Interviewer: What surface of the target does the binder cover?

Designer: The target is an acyl carrier protein from Bacteroides. The binder, an antibody Fv, covers a hydrophobic helical patch and an adjoining acidic loop. All structures and outcomes here are model predictions, untested by experiment.

Interviewer: The target sequence is: MDIKCEIISVIARTLNVEESVITMEMAAGDIEQWDSMGNVAILTTIENELNVDFPVEDLFELNTVGSIVNKVIELKNV

The starting antibody is: VH: QITLKESGPTLVKPTQTLTLTCTFSGFSLSDPDVIISWIRQPPGKALEWLALILANDLVINNPSLKSRLTVTKDTSKNQVVLTMTNMDPVDTATYYCARFEIGISFVYWGQGTLVTVSS VL: DIQMTQSPSSLSTSVGDRVTITCRASQGIYKGLAWYQQKPGKAPKLLIYEASSLQSGVASRFSGSGSGTDFTFTISSLQPEDVATYFCQQDGLFPFTFGQGTKLEIK

Folding the sequences together gives this model.
């Protein structure tokens, strides 16, 4: 499963929404469940399941599906 | 009974580094879902959220202050420590530590400690 | 950052009166809003969370309503012990932000 598909799966499971509603442009604040603690839960689940460590300073910037996908791709290539 | 207590200096000179300690009783920092935050209130002004630290040691800082803040915890002493560099008179405030409860908000607060920044 | 604007900034009324305070967020936060009471020299006390849920141990005369950007806090019948500053706080998005407060006094 590619990284984009894995990220969408984590977001959908964490927020308890269907994968089909998730787009690359979707962001924290776009749905009720994706609030401040929801974003933390998404990012920490990704760290655990995909074995990456997000820099702390990026947590405020890692708030769209696209930004999360791109960051995970970057971290995996290092 | 859950209690939090702030301790540290009450007077700091401009440019100095502030170090405040929050000490807890009634729960352990090693307990799951413990989230501790620092919040300050300048005299007569709104509260300002500074940072929080999660049970997994992740720290989230207010972006407006992120270069100045360090938050650490010492589980063995049941303490969380705030370090804030380059203090200025505008940083004069009552500093609180508080416990955030997911799905609720800040339920448990320390009594607060007034820190005055003055020459 | 989400700005929280409260109205009024101060209010003076009588015991038994209904008190209404409003809070507006600069952008949508769904129901991620709390109301606090703060007495001089004391830490804030949480009254209402998630816009309308009453915190445990808080008197039933306190209530909250609203969603999105416009929120209302109500004291149904003011009591002498309710003299305090009241403020809202949003936790819908980081960073958490607070309203400037409403100072409540009794005539």
């Amino acid at each position: 499963m590619d990284i984009k598909c894995e990220i969408i799966s984590v977001i959908a499971r964490t927020l308890n929404v269907e994968e089909s509603v998730i787009t690359m442009e979707m962001a924290a604040g776009d749905i009720e469940q994706w609030d401040s603690m929801g974003n933390v839960a998404i990012l920490t689940t990704i760290e655990n399941e995909l074995n990456v460590d997000f820099p702390v300073e990026d947590l405020f910037e890692l708030n769209t599906v696209g930004s999360i996908v791109n960051k995970v791709i970057e971290l995996k290539n290092v | 009974q859950i209690t939090l207590k702030e301790s540290g200096p009450t007077l700091v000179k401009p440019t100095q580094t502030l170090t405040l300690t929050c000490t807890f009783s009634g729960f352990s920092l090693s307990d799951p879902d413990v989230i501790i935050s620092w919040i300050r209130q300048p005299p007569g002004k709104a509260l300002e959220w500074l940072a929080l630290i999660l049970a997994n040691d992740l720290v989230i800082n207010n972006p407006s202050l992120k270069s100045r803040l360090t938050v650490t915890k010492d589980t063995s002493k049941n303490q969380v420590v705030l370090t804030m560099t380059n203090m200025d008179p505008v940083d004069t405030a009552t500093y609180y530590c508080a416990r955030f409860e997911i799905g609720i908000s800040f339920v448990y607060w320390g009594q607060g400690t007034l820190v005055t920044v003055s020459s | 950052d989400i700005q929280m604007t409260q109205s009024p900034s101060s209010l003076s009324t009588s015991v038994g009166d209904r008190v209404t305070i409003t809070c507006r967020a600069s952008q949508g936060i769904y129901k991620g809003l709390a109301w606090y009471q703060q007495k001089p020299g004391k830490a804030p006390k949480l009254l209402i969370y998630e816009a309308s849920s009453l915190q445990s141990g808080v008197a039933s005369r306190f209530s909250g309503s609203g969603s999105g950007t416009d929120f209302t806090f109500t004291i149904s019948s003011l009591q002498p012990e309710d003299v305090a500053t009241y403020f809202c706080q949003q936790d819908g998005l980081f960073p958490f932000t607070f309203g400037q407060g409403t100072k409540l006094e009794i005539k």

How do we refer to their residues?

Designer: H: marks the heavy chain, L: the light chain, and target residues have no prefix. Numbering runs sequentially along each chain. Each variant is made from, and compared with, the best design so far, called the template.

Interviewer: What happens with asparagine in place of L:Gly92 and threonine in place of L:Pro95?

Designer: Predicted binding is greatly reduced. In the template's CDR-L3 loop, the glycine makes a backbone hydrogen bond with Ser36 and the proline rests against Phe60. The variant has no reliable pose, and neither change can be blamed individually.

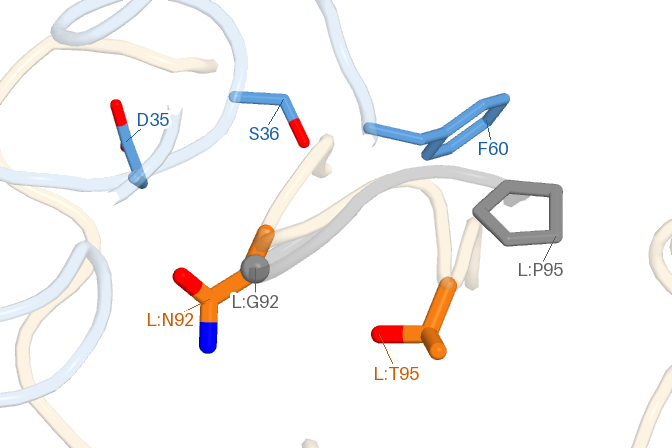
Asparagine and threonine in place of L:Gly92 and L:Pro95, with old side chains gray, new ones orange, and target Asp35, Ser36 and Phe60 blue. Throughout, dashed lines are the polar contacts of just the one model drawn; the text goes by what most predictions agree on, which may be fewer bonds.

Interviewer: And leucine in place of H:Val59, with glutamine in place of L:Phe94?

Designer: This variant underperforms badly in silico and cannot be placed confidently. The valine only grazes Val56, whereas the phenylalanine lies against Ser36, Val40 and Phe60. A polar amide probably suits that largely hydrophobic site poorly, though the changes aren't separated.

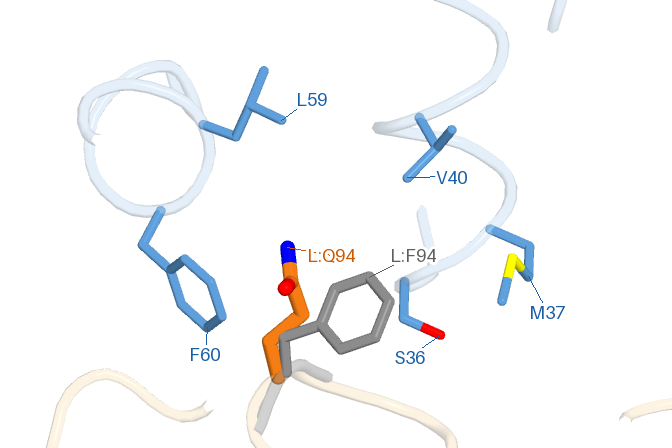
Glutamine in place of L:Phe94, overlaid on the template's pose near Ser36, Val40 and Phe60.

Interviewer: What about leucine in place of L:Gly92?

Designer: The modelled interaction gets much stronger, and this becomes the template. Leucine keeps the backbone bond to Ser36 and adds packing against Asp35, which glycine has no side chain to supply. L:Tyr30 and L:Phe94 gain hydrogen bonds to Gly29 and Ser36. Some contacts elsewhere disappear, but a closer fit to the loop seems to outweigh them.

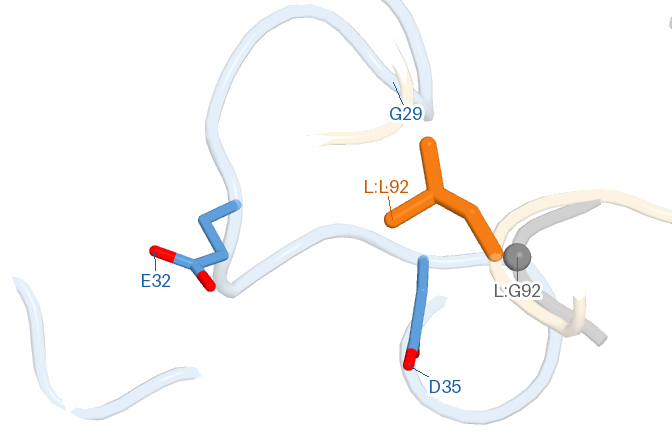
Leucine in place of L:Gly92, beside Gly29, Glu32 and Asp35.

Interviewer: Suppose we put phenylalanine in place of H:Ile60, serine in place of H:Phe100 and tryptophan in place of L:Leu93?

Designer: That is expected to be a much weaker binder. The new rings reach further, phenylalanine to Val40 and Leu59, tryptophan to Ser36. However, serine gives up a faint CDR-H3 contact with Met37, and L:Tyr30 loses its hold on Asp30 and Ile31. The added bulk may disturb the fit.

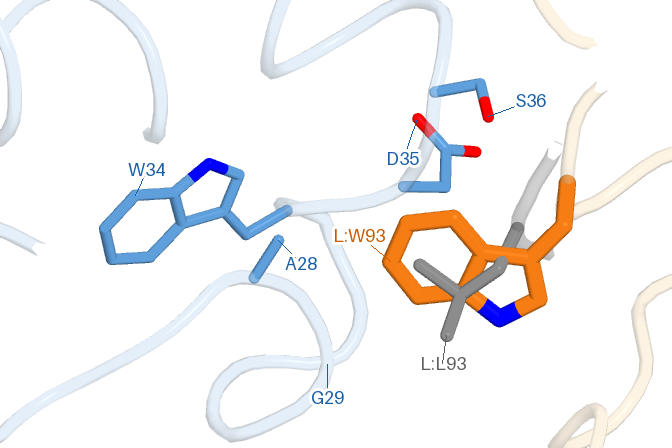
Tryptophan in place of L:Leu93, near Ala28, Gly29, Asp35 and Ser36.

Interviewer: How about arginine in place of L:Leu92 and glycine in place of L:Leu93?

Designer: Predicted binding falls sharply. Arginine hydrogen-bonds to the backbone of Gly29, Ile31 and Glu32, but glycine abandons the leucine's packing against Ala28, Gly29 and Asp35. The extra bonds may not repay lost packing and a more flexible loop.

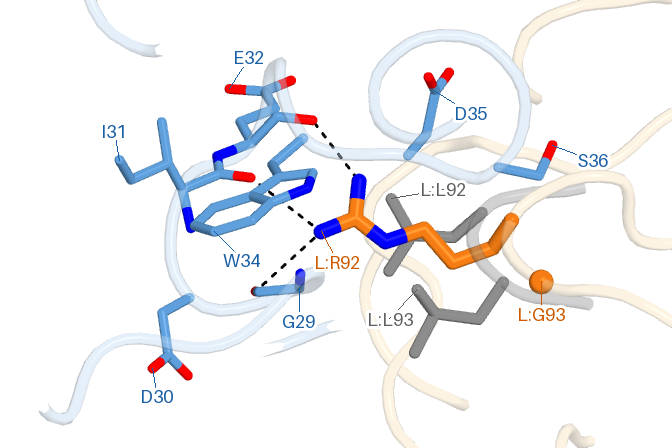
Arginine and glycine in place of L:Leu92 and L:Leu93, near Gly29, Glu32, Asp35 and Ser36.

Interviewer: And just threonine in place of L:Leu93?

Designer: The modelled interaction gets much weaker, with no dependable pose. This isolates the leucine's importance: threonine is shorter, polar and branched near the backbone, so it probably cannot cover Ala28, Gly29 and Asp35 in the same way.

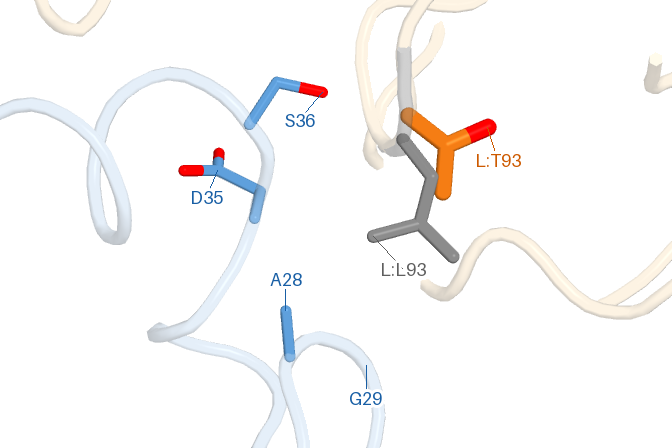
Threonine in place of L:Leu93, with Ala28, Gly29, Asp35 and Ser36.

Interviewer: What of leucine in place of H:Asp33, with glycine in place of both H:Ser105 and L:Leu93?

Designer: It underperforms heavily in silico, and its placement is uncertain. Neither heavy-chain residue steadily touches the target in the template, so suspicion falls on losing L:Leu93, although indirect effects remain possible.

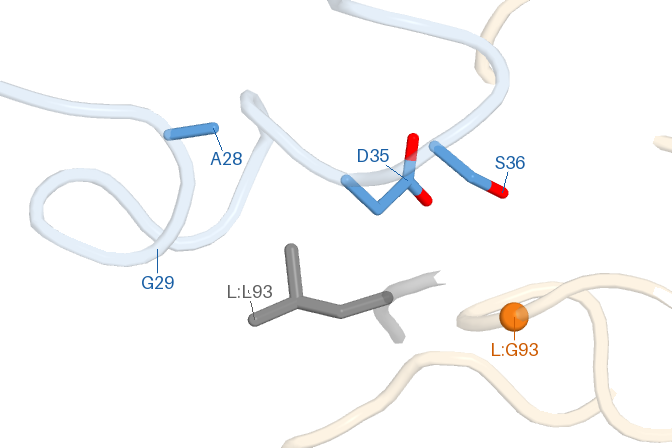
Glycine in place of L:Leu93, with Ala28, Gly29, Asp35 and Ser36.

Interviewer: What comes of tryptophan in place of H:Val59 and arginine in place of L:Gly32?

Designer: Predicted binding is improved, and both changes enter the template. Where glycine had no steady contact, arginine reaches from CDR-L1 to form a salt bridge with Asp35. Tryptophan makes no lasting contact here, so the charge pairing is the likelier explanation, though it isn't isolated.

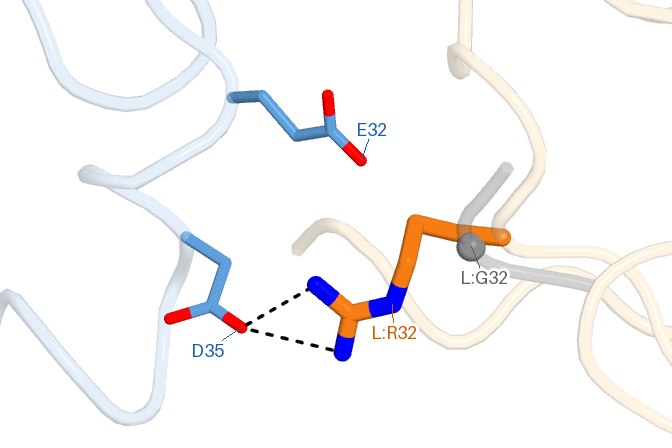
Arginine in place of L:Gly32, beside Glu32 and Asp35.

Interviewer: And lysine in place of H:Leu58, arginine in place of L:Asp91 and tryptophan in place of L:Phe96?

Designer: This outperforms the template in silico, so all three carry forward. Lysine, in CDR-H2, keeps the Leu59 contact and adds Val56, while forming salt bridges with Glu47 and Asp53 and a hydrogen bond to the Phe54 backbone. Both light-chain positions previously lacked steady contacts. Now arginine pairs with Asp35, and tryptophan hydrogen-bonds to Ser36 and lies against Met37. Positive charge plausibly suits this acidic surface, but the credit cannot be divided.

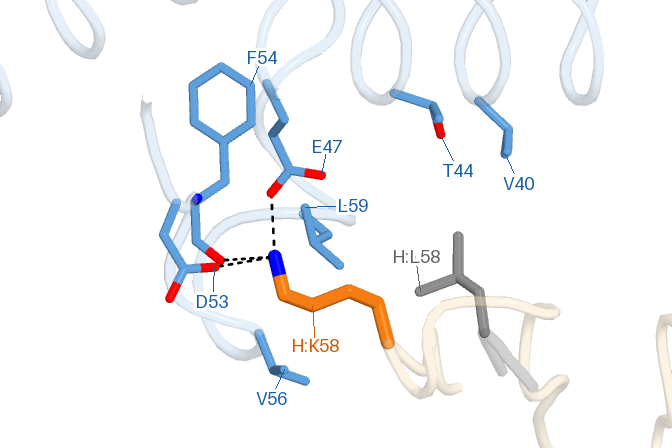
Lysine in place of H:Leu58, among Glu47, Asp53, Phe54, Val56 and Leu59.

Interviewer: How does the design fare with histidine in place of L:Tyr30, proline in place of L:Arg32 and phenylalanine in place of L:Trp96?

Designer: It is expected to be a weaker binder. Histidine preserves the tyrosine's contacts, but proline loses the salt bridges that arginine now makes with both Glu32 and Asp35. Phenylalanine drops the Ser36 hydrogen bond and the Met37 contact. L:Glu50 also ends up near Glu32, which may add repulsion.

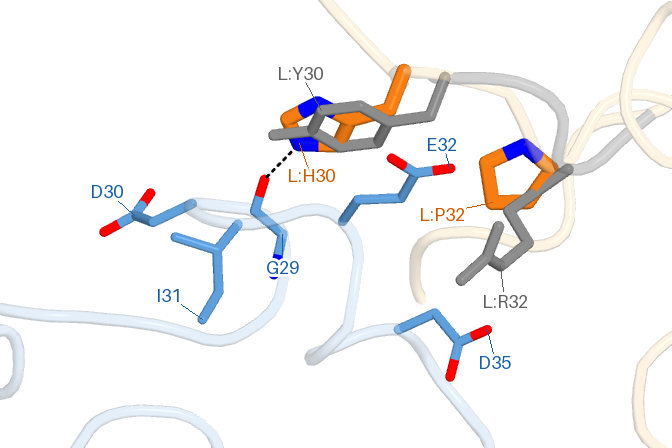
Histidine and proline in place of L:Tyr30 and L:Arg32, near Gly29, Ile31, Glu32 and Asp35.

Interviewer: What about tyrosine in place of L:Arg32 alone?

Designer: Predicted binding is essentially unchanged, and the template keeps arginine. Tyrosine forms no salt bridges, yet retains the hydrogen bond to the Glu32 backbone and lies against Glu32 and Asp35. Reach and hydrogen bonding may matter more here than charge.

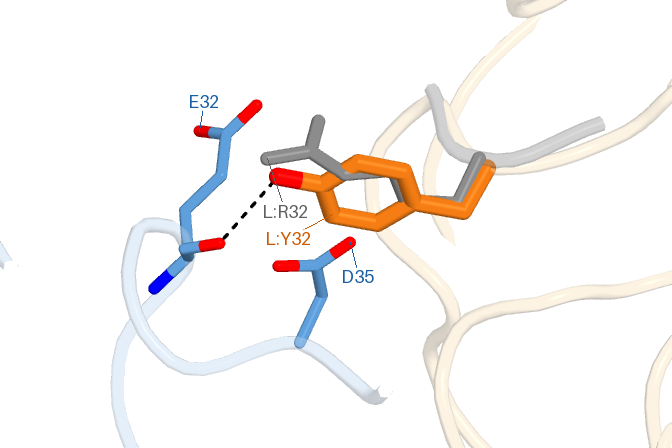
Tyrosine in place of L:Arg32, beside Glu32 and Asp35.

Interviewer: And phenylalanine in place of H:Asn61, alanine in place of L:Leu92 and tyrosine in place of L:Leu93?

Designer: The modelled interaction gets weaker. The heavy-chain position only brushes Phe60 either way. Alanine keeps the backbone bond to Ser36 but loses Asp35, while tyrosine touches Gly29 instead of Ala28. Packing also thins at Ser36, Val56 and Leu59, suggesting a generally looser fit.

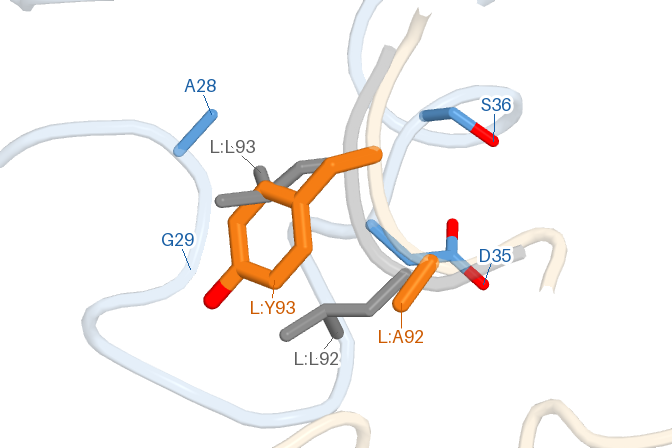
Alanine and tyrosine in place of L:Leu92 and L:Leu93, near Ala28, Gly29, Asp35 and Ser36.

Interviewer: What does methionine in place of H:Trp59 do?

Designer: It performs about equally in silico, so tryptophan stays. In the current template tryptophan leans on Val56, and methionine does likewise. H:Ile60 loses touch with Leu59 at no evident cost.

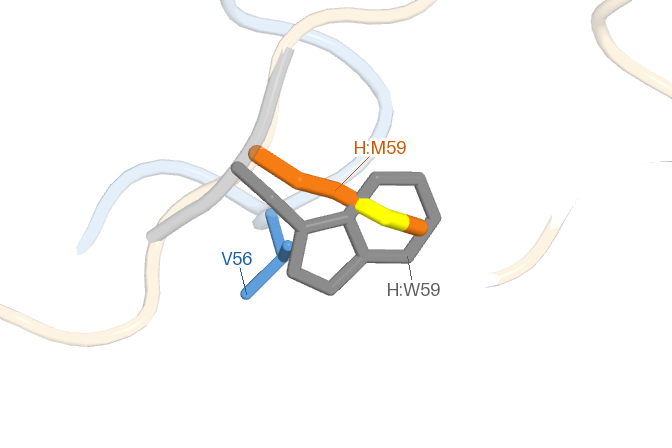
Methionine in place of H:Trp59, beside Val56.

Interviewer: And isoleucine in place of H:Trp59, glycine in place of L:Arg32 and asparagine in place of L:Trp96?

Designer: A much weaker binder is expected. Isoleucine makes a backbone bond with Val56 and touches Glu57. Asparagine still hydrogen-bonds to Ser36 but lacks the ring's packing against Ser36 and Met37. Glycine loses Glu32 and Asp35, and the salt bridge from L:Arg91 to Asp35 goes too. Together, these losses probably leave the loop and adjoining helix poorly held.

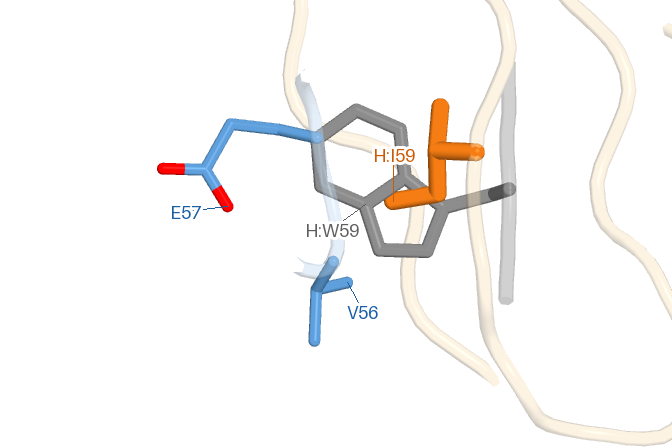
Isoleucine in place of H:Trp59, beside Val56 and Glu57.

Interviewer: How about histidine in place of L:Tyr30 with asparagine in place of L:Arg32?

Designer: Predicted binding is reduced. Histidine again keeps the contacts with Gly29, Ile31 and Glu32. Asparagine scarcely reaches Glu32 and Asp35, so it may be too short, though histidine could share the blame.

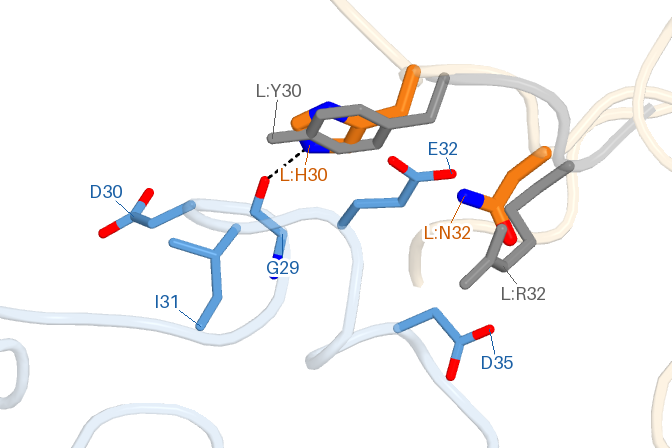
Histidine and asparagine in place of L:Tyr30 and L:Arg32, near Gly29, Ile31, Glu32 and Asp35.

Interviewer: What happens with leucine in place of H:Ile35, valine in place of H:Ile60 and leucine in place of L:Arg91?

Designer: The modelled interaction holds about steady, and the template stays. The conservative heavy-chain changes preserve contacts with Met37, Leu59 and Phe60. The arginine's salt bridge to Asp35 disappears, but new hydrogen bonds may compensate, from H:Asn56 to Glu47 and from the CDR-L3 backbone to Ser36.

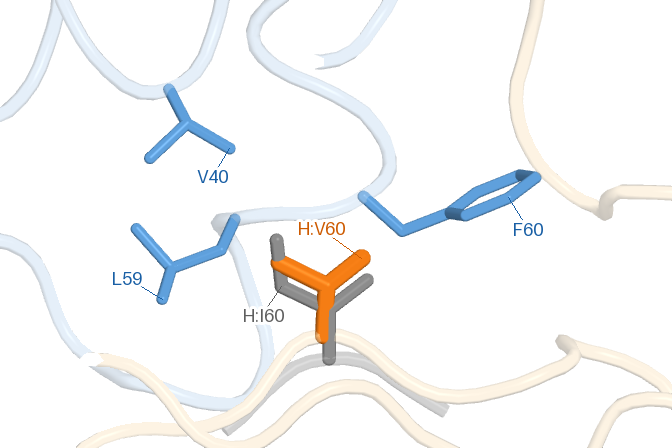
Valine in place of H:Ile60, near Val40, Leu59 and Phe60.

Interviewer: And threonine in place of H:Trp59, histidine in place of L:Tyr30 and phenylalanine in place of L:Arg32?

Designer: This variant underperforms in silico. Phenylalanine covers Glu32 and Asp35 but lacks the hydrogen bond that arginine and tyrosine both make. Threonine only skims Val56, and neighbouring heavy-chain packing loosens. Histidine keeps its position's contacts and L:Lys31 gains a salt bridge with Glu32, apparently without making up the difference.

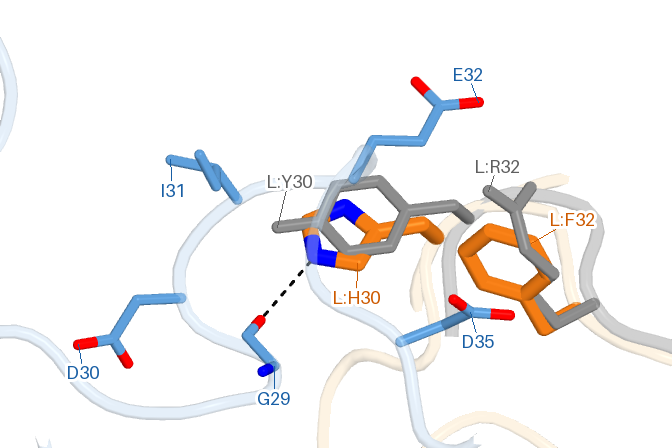
Histidine and phenylalanine in place of L:Tyr30 and L:Arg32, near Gly29, Ile31, Glu32 and Asp35.

Interviewer: What about arginine in place of L:Tyr30 and isoleucine in place of L:Pro95?

Designer: Predicted binding is greatly reduced. Arginine loses Ile31 but gains a salt bridge with Glu32 and a bond to the Asp30 backbone, while isoleucine still meets Phe60. The contacts don't explain so large a drop; perhaps proline helps shape CDR-L3.

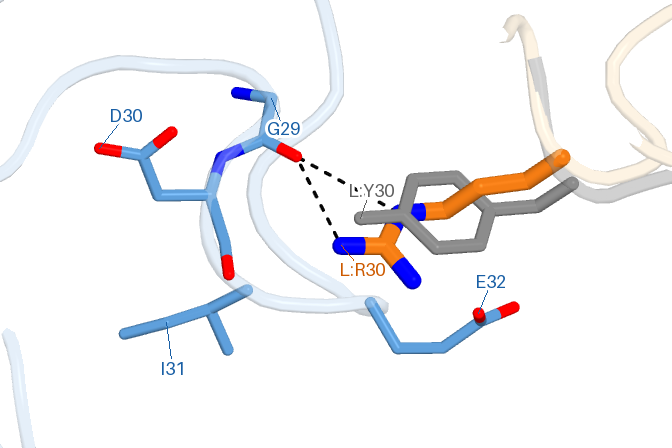
Arginine in place of L:Tyr30, beside Gly29, Asp30, Ile31 and Glu32.

Interviewer: Which design comes out best overall?

Designer: The one carrying H:Lys58, H:Trp59, L:Arg32, L:Arg91, L:Leu92 and L:Trp96. It has a confidently modelled interface and is expected to be a much stronger binder than the starting antibody.

Its sequence is: VH: QITLKESGPTLVKPTQTLTLTCTFSGFSLSDPDVIISWIRQPPGKALEWLALILANDKWINNPSLKSRLTVTKDTSKNQVVLTMTNMDPVDTATYYCARFEIGISFVYWGQGTLVTVSS VL: DIQMTQSPSSLSTSVGDRVTITCRASQGIYKRLAWYQQKPGKAPKLLIYEASSLQSGVASRFSGSGSGTDFTFTISSLQPEDVATYFCQQRLLFPWTFGQGTKLEIK

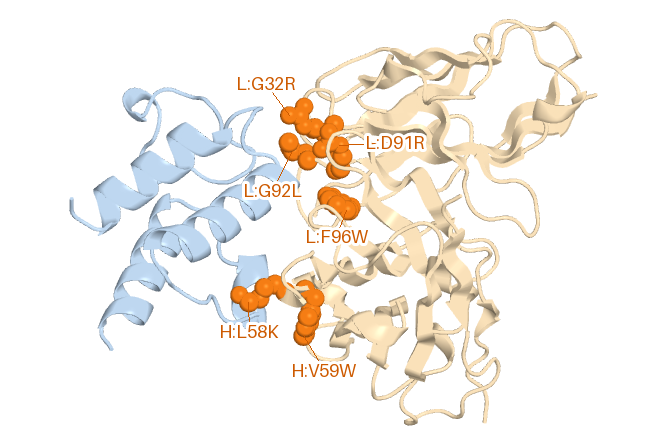
The whole final complex, with the target pale blue, the binder pale orange and side chains that differ from the start as orange spheres.

Interviewer: So what does this target want from a binder?

Designer: The predictions favor close packing against the stretch from Ala28 to Ser36. L:Leu92 and L:Leu93 have the clearest support, each from a single change. Beside Glu32 and Asp35, they favor a long side chain that can hydrogen-bond, either L:Arg32 or L:Tyr32.

Over Met37, Val40, Leu59 and Phe60, they favor hydrophobic cover from L:Phe94, L:Pro95, L:Trp96, H:Ile60 and H:Phe100, with H:Lys58 reaching the acidic rim at Glu47 and Asp53. That evidence comes from combined changes, as does the case for keeping L:Tyr30. There is some latitude: methionine can replace H:Trp59, and one variant tolerates losing L:Arg91 alongside conservative changes at H:Ile35 and H:Ile60.

The predictions argue against shrinking or enlarging the two CDR-L3 leucines, putting short side chains in place of L:Arg32, or trading the interface's rings for small polar groups. Extra salt bridges and hydrogen bonds do not guarantee better predicted binding, especially when they come at the expense of packing.